# A nanobody against the sporulation protein YqfC

The surface covered by this nanobody was a largely hydrophobic patch on YqfC, a sporulation protein from Halobacillus. It was formed by short strands and their adjoining loops, with a lysine and two glutamates along one side.

Target sequence: MSKWQNQLRNWVSQYFDLPADVMLDLPRITTIGSIHAYIENCTGLLHFSDHEIRISHRRGELSIKGKDLRIKMMLKEELLLEGKLLSIDFIDESKGGGD

Starting nanobody (VHH, 126 residues): DVQLVESGGGLVQAGGSLRVSCAASGRTSSIDNMGWFRQAPGKEREFVAAINWESGITYYADSVKGRFTISRDSAKNTVYLQMNSLKPEDTAVYYCAARAGDTSFVVVPQSLYHYWGQGTQVTVSS

The predicted pose of the binder on its target:
């Protein structure tokens, strides 16, 4: 077996078993149909309107677009929004809102 | 229930300073954010400044950055707005607002503020 195969195997194993601190950096988005979105591990609200909600997280931003959007609840690092959800975009910035 | 009482409004010359305060009473331990909004005649109520109660992180509207300072006295459950370099455009009724919860965010939509004071008039003359 070549060293290349062992290196690939180790690299793939790393990605399938992410460390806990990486999981804490990532936003989690749970949708119920196209009506509700629950966003976890966010760091701030950057913009909100009835057509777009932009949310910072430690690695970048989320843009949620839709119609009649509103923020129903704000929890510690979590948002519940509702409306007609049309898209969820991950906006990758070189330094994102994270630190 | 939380009750908010503003004070310190008045008439001031352009370029002057004024400090308004807002005392919270009742179930104040549940407050996660307090802030100031204002409404000029013929305009919609607009955000001025907010502070997250636990962290002390502040946030300001662009129109007031560098001129206004929000601060808190957590022992007295009171928030202050120090307004410097006042302009005629700052003339408005200033409302204190508070939200019950545990969010770490300081940017909170106006619709999610649960408690509102009666407002205090600030008038800036030229």
């Amino acid at each position: 077996m070549s060293k290349w195969q062992n290196q690939l195997r180790n690299w793939v194993s790393q990605y399938f078993d992410l460390p806990a601190d990486v999981m804490l950096d990532l936003p989690r988005i749970t949708t119920i149909g196209s009506i509700h979105a629950y966003i976890e591990n966010c760091t701030g609200l950057l913009h909100f309107s009835d057509h777009e909600i932009r949310i910072s997280h430690r690695r970048g931003e989320l843009s949620i677009k839709g119609k009649d959007l509103r923020i129903k609840m704000m929890l510690k690092e979590e948002l519940l929004l509702e409306g007609k959800l049309l898209s969820i975009d991950f906006i990758d910035e070189s330094k994102g809102g994270g630190d | 229930d939380v009750q908010l009482v503003e004070s310190g409004g008045g008439l001031v010359q352009a370029g002057g300073s004024l400090r308004v305060s807002c005392a919270a009473s009742g179930r104040t331990s549940s407050i996660d954010n307090m802030g100031w909004f204002r409404q000029a005649p013929g305009k919609e109520r607009e955000f001025v400044a907010a502070i997250n109660w636990e962290s002390g992180i502040t946030y300001y509207a662009d129109s007031v950055k560098g001129r206004f300072t929000i601060s808190r006295d957590s022992a007295k459950n009171t928030v202050y707005l120090q307004m410097n370099s006042l302009k005629p455009e700052d003339t408005a009724v200033y409302y204190c607002a508070a939200r019950a919860g545990d969010t770490s965010f300081v940017v909170v939509p106006q619709s999610l503020y649960h408690y509102w004071g009666q407002g205090t008039q600030v008038t800036v003359s030229s």

Residues are numbered sequentially along each chain, not by an antibody scheme. All structures and outcomes here were computed, and none was tested in the laboratory.

The starting binder relied mostly on CDR3. Its Phe105 lay against target Cys42, Thr43, Gly44, Met74, Glu77 and Leu79, while its Pro109 rested on target Leu45, Phe48, Ile71 and Met74. Binder Arg99, Thr103 and Ser104 made hydrogen bonds to the target backbone from Met74 to Lys76, and Glu54 in CDR2 formed a salt bridge with that lysine. Each variant was made from the current lead, initially this design, and compared with it.

## CDR3 along the target's Met74 to Lys76 segment

Mutating phenylalanine 105 to methionine was computed to be unfavorable. The aromatic ring had spanned the patch between target Cys42 and Leu79, and without it no reliable binding pose emerged. Methionine is also hydrophobic but more flexible, and may have been unable to hold this version of the loop in place.

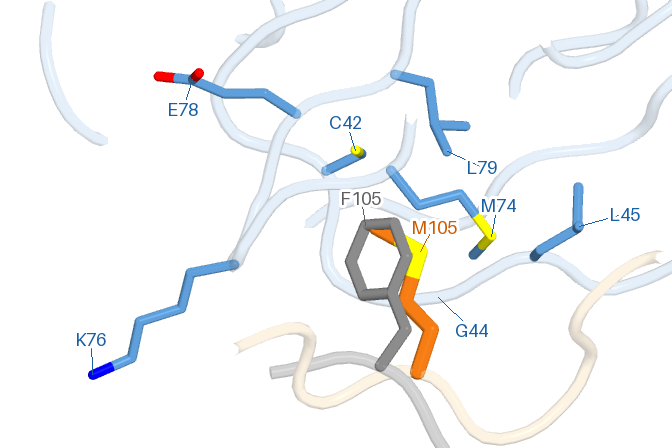
Phenylalanine 105 to methionine near target Cys42, Met74 and Leu79, with the old side chain gray, the new one orange and target residues blue, as in all close-ups. Here and below, any dashes link polar atoms that lie close in one sampled model; the description keeps to bonds found in a majority of the models.

Arginine 99 to phenylalanine was computed to be strongly unfavorable. The arginine had made a hydrogen bond to the backbone of target Met74, which a phenyl ring cannot do. The variant's placement was uncertain, so the lost bond could not be separated from a wider disturbance of CDR3.

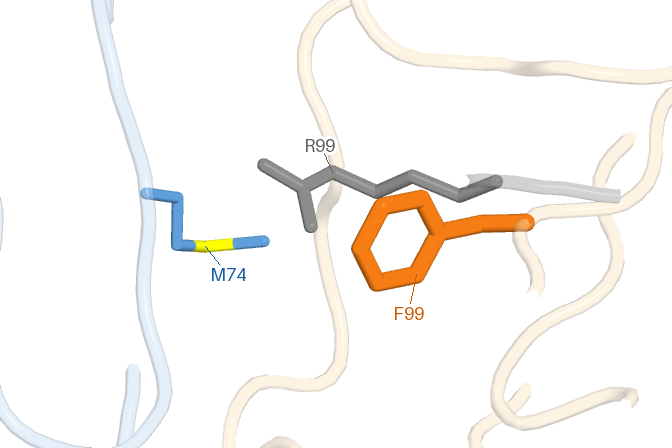
Arginine 99 to phenylalanine beside target Met74.

The paired mutations aspartate 102 to leucine and serine 104 to alanine were computed to be unfavorable. Asp102 had only grazed target Leu75 and Lys76, whereas Ser104 had made hydrogen bonds to the Lys76 backbone. Two polar side chains were removed beside a charged residue, but with no dependable pose, neither change could be singled out.

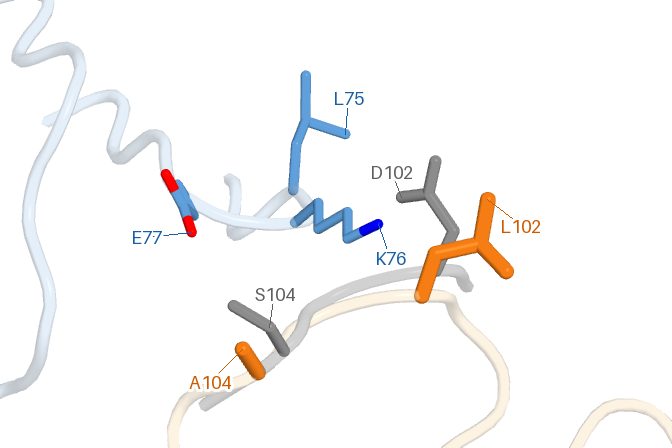
Aspartate 102 to leucine and serine 104 to alanine near target Leu75, Lys76 and Glu77.

Combining threonine 103 to serine with serine 104 to phenylalanine was computed to be highly unfavorable. Thr103 had leaned on target Met74 and bonded to the backbone of Leu75. The pair removed a methyl group there and put a bulky ring next door, and the variant found no convincing position on the target.

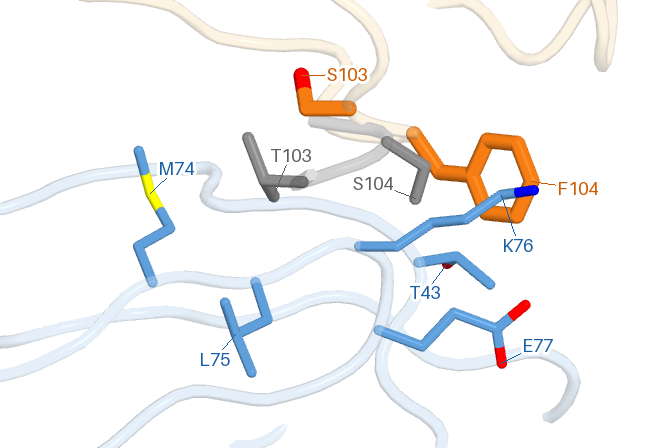
Threonine 103 to serine and serine 104 to phenylalanine near target Met74, Leu75 and Lys76.

On its own, serine 104 to phenylalanine was computed to be unfavorable. The serine's bonds to target Lys76 gave way to an uncertain pose, perhaps because a rigid ring fitted poorly beside that loop. The penalty was smaller than for the pair, suggesting that the change at binder position 103 had added to it.

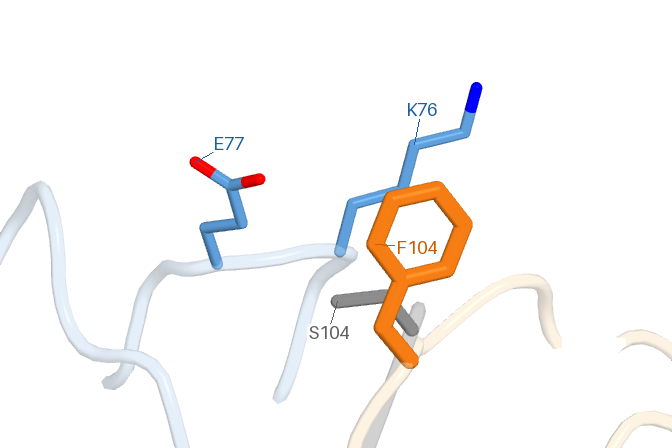
Serine 104 to phenylalanine beside target Lys76 and Glu77.

For threonine 103 to arginine, the computed effect was strongly unfavorable. A compact residue touching target Met74 and Leu75 became a long, positive one near target Lys76. Crowding or charge repulsion could have been responsible, though the complex was too poorly defined to tell.

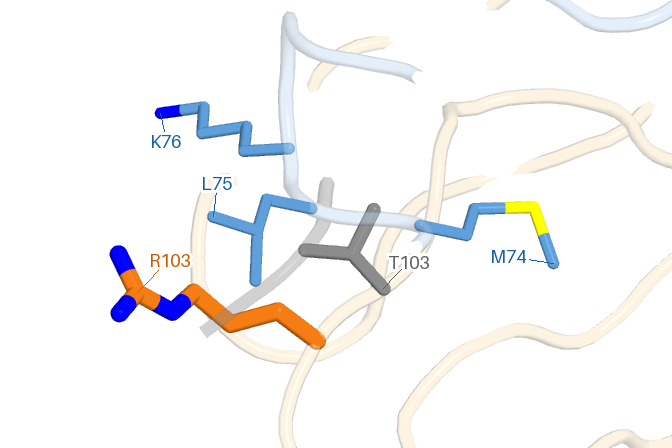
Threonine 103 to arginine near target Met74, Leu75 and Lys76.

## The hydrophobic face and its borders

Phenylalanine 105 to isoleucine was computed to be very unfavorable, and left no trustworthy pose. Isoleucine branches close to the backbone and has a shorter reach, so it probably could not cover the surface from target Gly44 to Leu79 as the ring had. Hydrophobicity alone appeared insufficient.

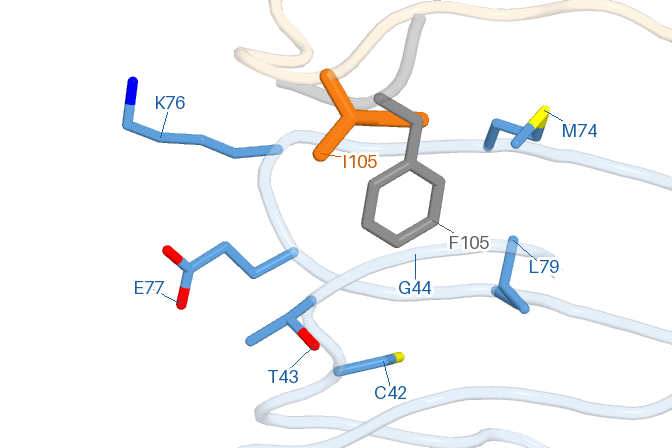
Phenylalanine 105 to isoleucine, overlaid on the earlier design's pose, near target Gly44, Met74 and Leu79.

Leucine 112 to tryptophan was also computed to be strongly unfavorable. The leucine had rested against target Met74, alongside several other CDR3 residues. The much larger indole may have overcrowded that cluster, although no credible pose was available to show it.

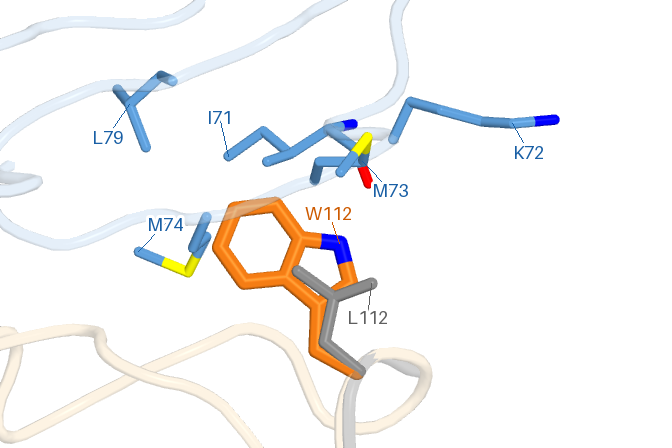
Leucine 112 to tryptophan, overlaid on the earlier design's pose, near target Ile71, Met74 and Leu79.

Proline 109 to alanine was computed to be neutral and was not kept. The binder nevertheless shifted. In place of the proline's hydrophobic contacts, alanine touched target His47 and made a backbone hydrogen bond with Leu45; unlike proline, it has an amide hydrogen to offer. Binder Val106 paired with the backbone of target Thr43 and Leu45, and binder Tyr59 reached target Leu46. These gains apparently balanced the loss of the binder's Arg99 bond and of its Val107 and Val108 packing.

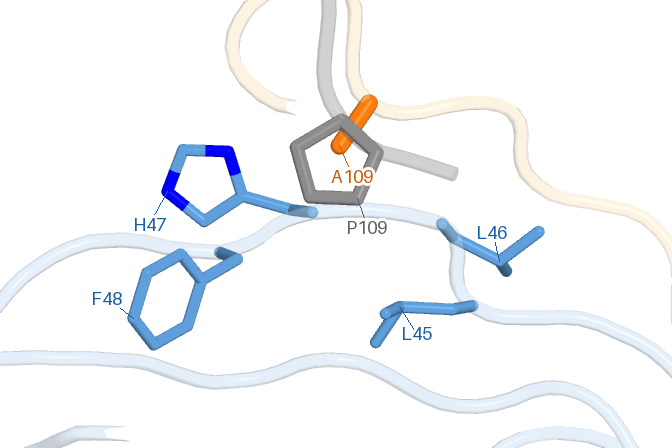
Proline 109 to alanine, with the old binder overlaid on the new pose, beside target Leu45, His47 and Phe48.

Serine 104 to leucine made essentially no computed difference, so the lead stayed the same. Leucine preserved the backbone-to-backbone bond with target Lys76 and lay against Lys76 and Glu77, while binder Thr103 lost touch with target Met74. The serine hydroxyl was evidently dispensable when other contacts replaced it.

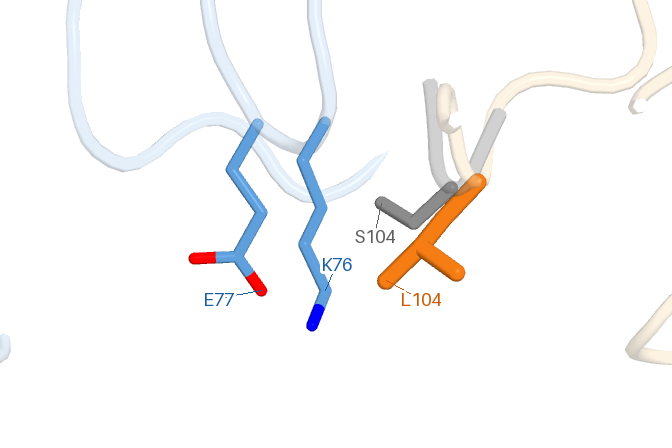
Serine 104 to leucine beside target Lys76 and Glu77.

Changing phenylalanine 105 to glutamine was computed to be markedly unfavorable, with no well-defined complex. A polar amide was probably a poor substitute for the ring against target Met74 and Leu79, since burying it would cost hydrogen bonds to water.

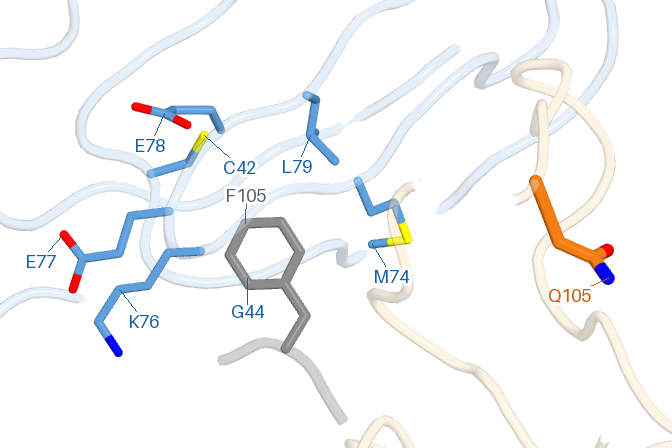
Phenylalanine 105 to glutamine, overlaid on the earlier design's pose, near target Cys42, Met74 and Leu79.

Arginine 99 to proline was computed to be strongly unfavorable as well. Proline could not supply the arginine's bond to target Met74, and the pose became unreliable. Yet the Ala109 variant had lost that bond without penalty, so both replacements at binder position 99 may instead have upset the shape of CDR3.

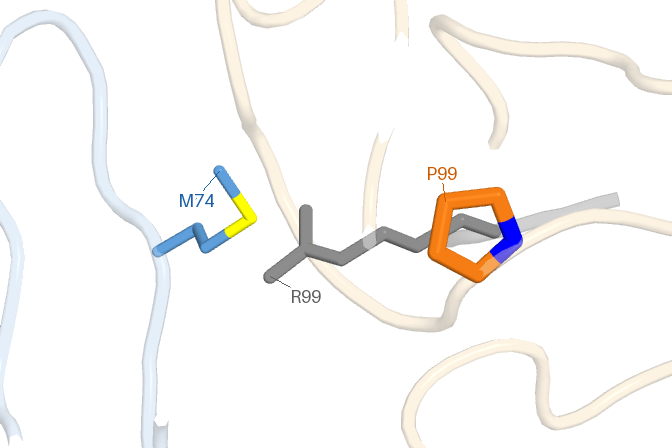
Arginine 99 to proline, overlaid on the earlier design's pose, beside target Met74.

## The target's Lys76 loop and Thr43 to Phe48 strand

Together, serine 104 to asparagine and proline 109 to glutamine were computed to be strongly favorable, and this variant became the current lead. Asn104 kept the backbone bond with target Lys76 and added packing on Lys76 and Glu77. Gln109 gave up most of the proline's contacts but stayed against target Phe48 and bonded to its backbone.

Elsewhere, binder Ile57 and Tyr59 in CDR2 met target Thr43 and Leu46, and binder Asp102 formed a salt bridge with target Lys76. Binder Arg99 lost its bond to target Met74, and binder Thr103 lost its contacts with Met74 and Leu75. The benefit may have come from this broader rearrangement, and neither mutation could be credited alone.

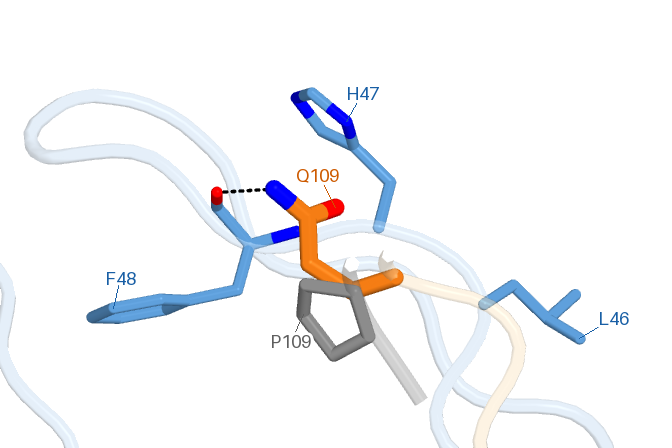
Proline 109 to glutamine, with the old binder overlaid on the new pose, beside target Leu46, His47 and Phe48.

Glutamine 110 to arginine was computed to be neutral and was not carried forward. Neither side chain made a lasting contact with the target, which probably explained why the added charge mattered so little.

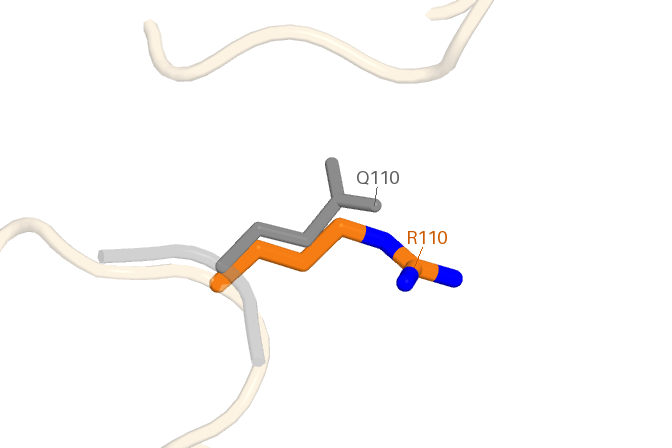
Glutamine 110 to arginine, with no target residue close enough to be drawn.

Phenylalanine 105 to methionine, now made alongside Asn104 and Gln109, was computed to be favorable and joined the current lead. Methionine touched the same target residues as the ring and added a backbone-to-backbone bond with Lys76. Binder Thr103 regained target Met74 and bonded to the backbone of Leu75 and Lys76. The same mutation had been unfavorable in the starting design, so its flexibility seemed to help only once the neighboring contacts had changed.

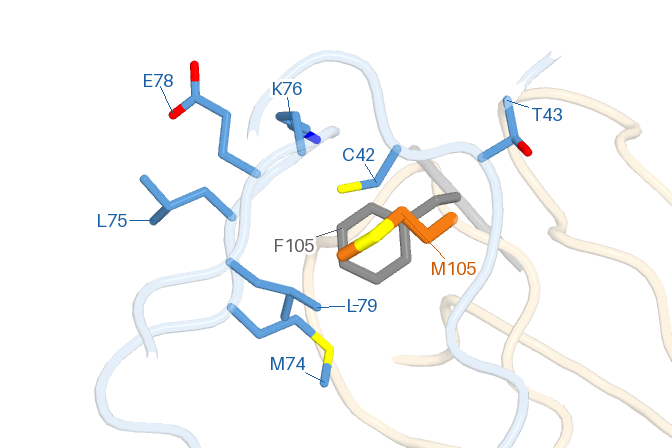
Phenylalanine 105 to methionine near target Cys42, Met74, Lys76 and Leu79.

Aspartate 102 to glutamine with methionine 105 to leucine was computed to be unfavorable. The uncharged Gln102 only brushed the target, losing the aspartate's salt bridge and backbone bond with Lys76. The shorter Leu105 kept most of the methionine's packing but lost target Met74 and its own backbone bond with Lys76. Either set of losses could have explained the result, and the pair was dropped.

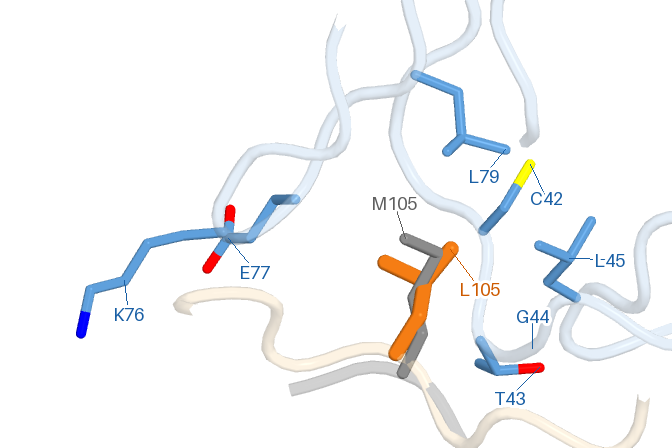
Methionine 105 to leucine near target Cys42, Gly44, Lys76 and Leu79.

Glutamine 109 to valine was computed to be favorable and gave a new lead. In the preceding lead, glutamine had touched target Phe48 and made hydrogen bonds to its backbone and to His47. Valine exchanged those bonds for packing against target Leu45, His47 and Phe48. A compact, branched side chain that suits strand geometry plausibly fitted better here than a flexible polar one.

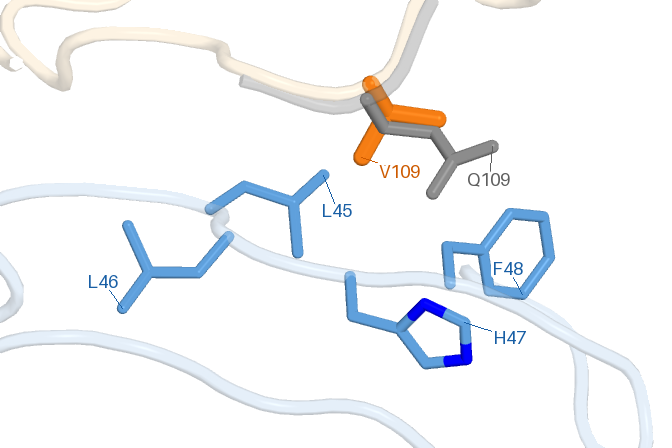
Glutamine 109 to valine beside target Leu45, His47 and Phe48.

Extending valine 109 to leucine was computed to be unfavorable, so valine stayed. Leucine still touched target Leu45 and His47 but lost Phe48 despite being larger, suggesting that shape mattered more than added hydrophobic bulk.

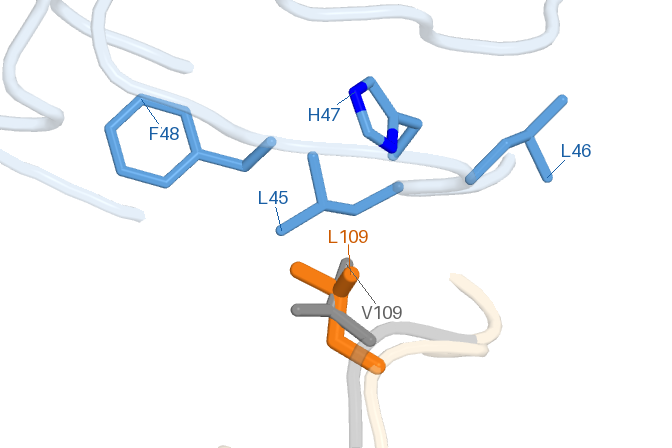
Valine 109 to leucine beside target Leu45, His47 and Phe48.

## The assembled interface

The best design overall carried three mutations: serine 104 to asparagine, phenylalanine 105 to methionine and proline 109 to valine, the last by way of glutamine. It was computed to be far more favorable than the starting nanobody, and its interface was predicted with confidence.

Final sequence: DVQLVESGGGLVQAGGSLRVSCAASGRTSSIDNMGWFRQAPGKEREFVAAINWESGITYYADSVKGRFTISRDSAKNTVYLQMNSLKPEDTAVYYCAARAGDTNMVVVVQSLYHYWGQGTQVTVSS

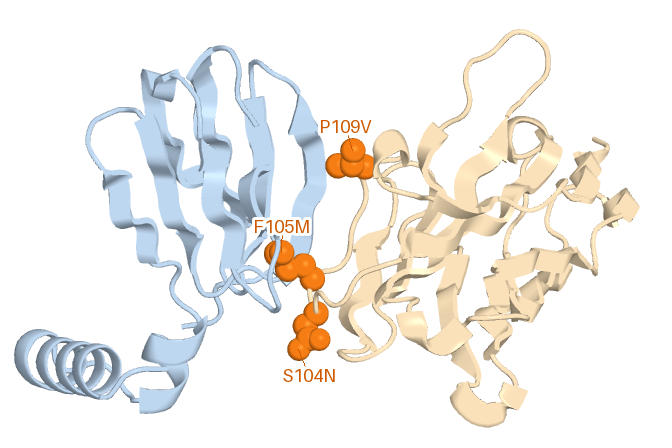
The whole final complex, with the target pale blue, the binder pale orange and the side chains that differ from the start as orange spheres.

## What this surface asks of a binder

The predictions favored a CDR3 that followed the target's backbone in two places. Binder residues 102 to 105 made hydrogen bonds along target Leu75 and Lys76, while binder Val106 and Val108 paired with the strand at target Thr43 and Leu45. From CDR2, Ile57 and Tyr59 added packing on target Thr43 and Leu46.

Binder position 105 was best served by a hydrophobic side chain long enough to span target Cys42 to Gly44, Met74 and Leu79: phenylalanine in the starting loop, methionine in the remodelled one. At 109, compact valine was preferred over glutamine or leucine, reaching target Leu45, His47 and Phe48 together. Beside the target's Lys76 loop, the best combination was aspartate at 102, threonine at 103 and asparagine at 104, although only the threonine was supported by a single mutation away from it.

The predictions argued against isoleucine or glutamine at binder position 105, phenylalanine at 104, arginine at 103, tryptophan at 112, and phenylalanine or proline at 99. All of these were tried only in the starting design, and as methionine 105 showed, a residue's computed value could reverse when its neighbors changed.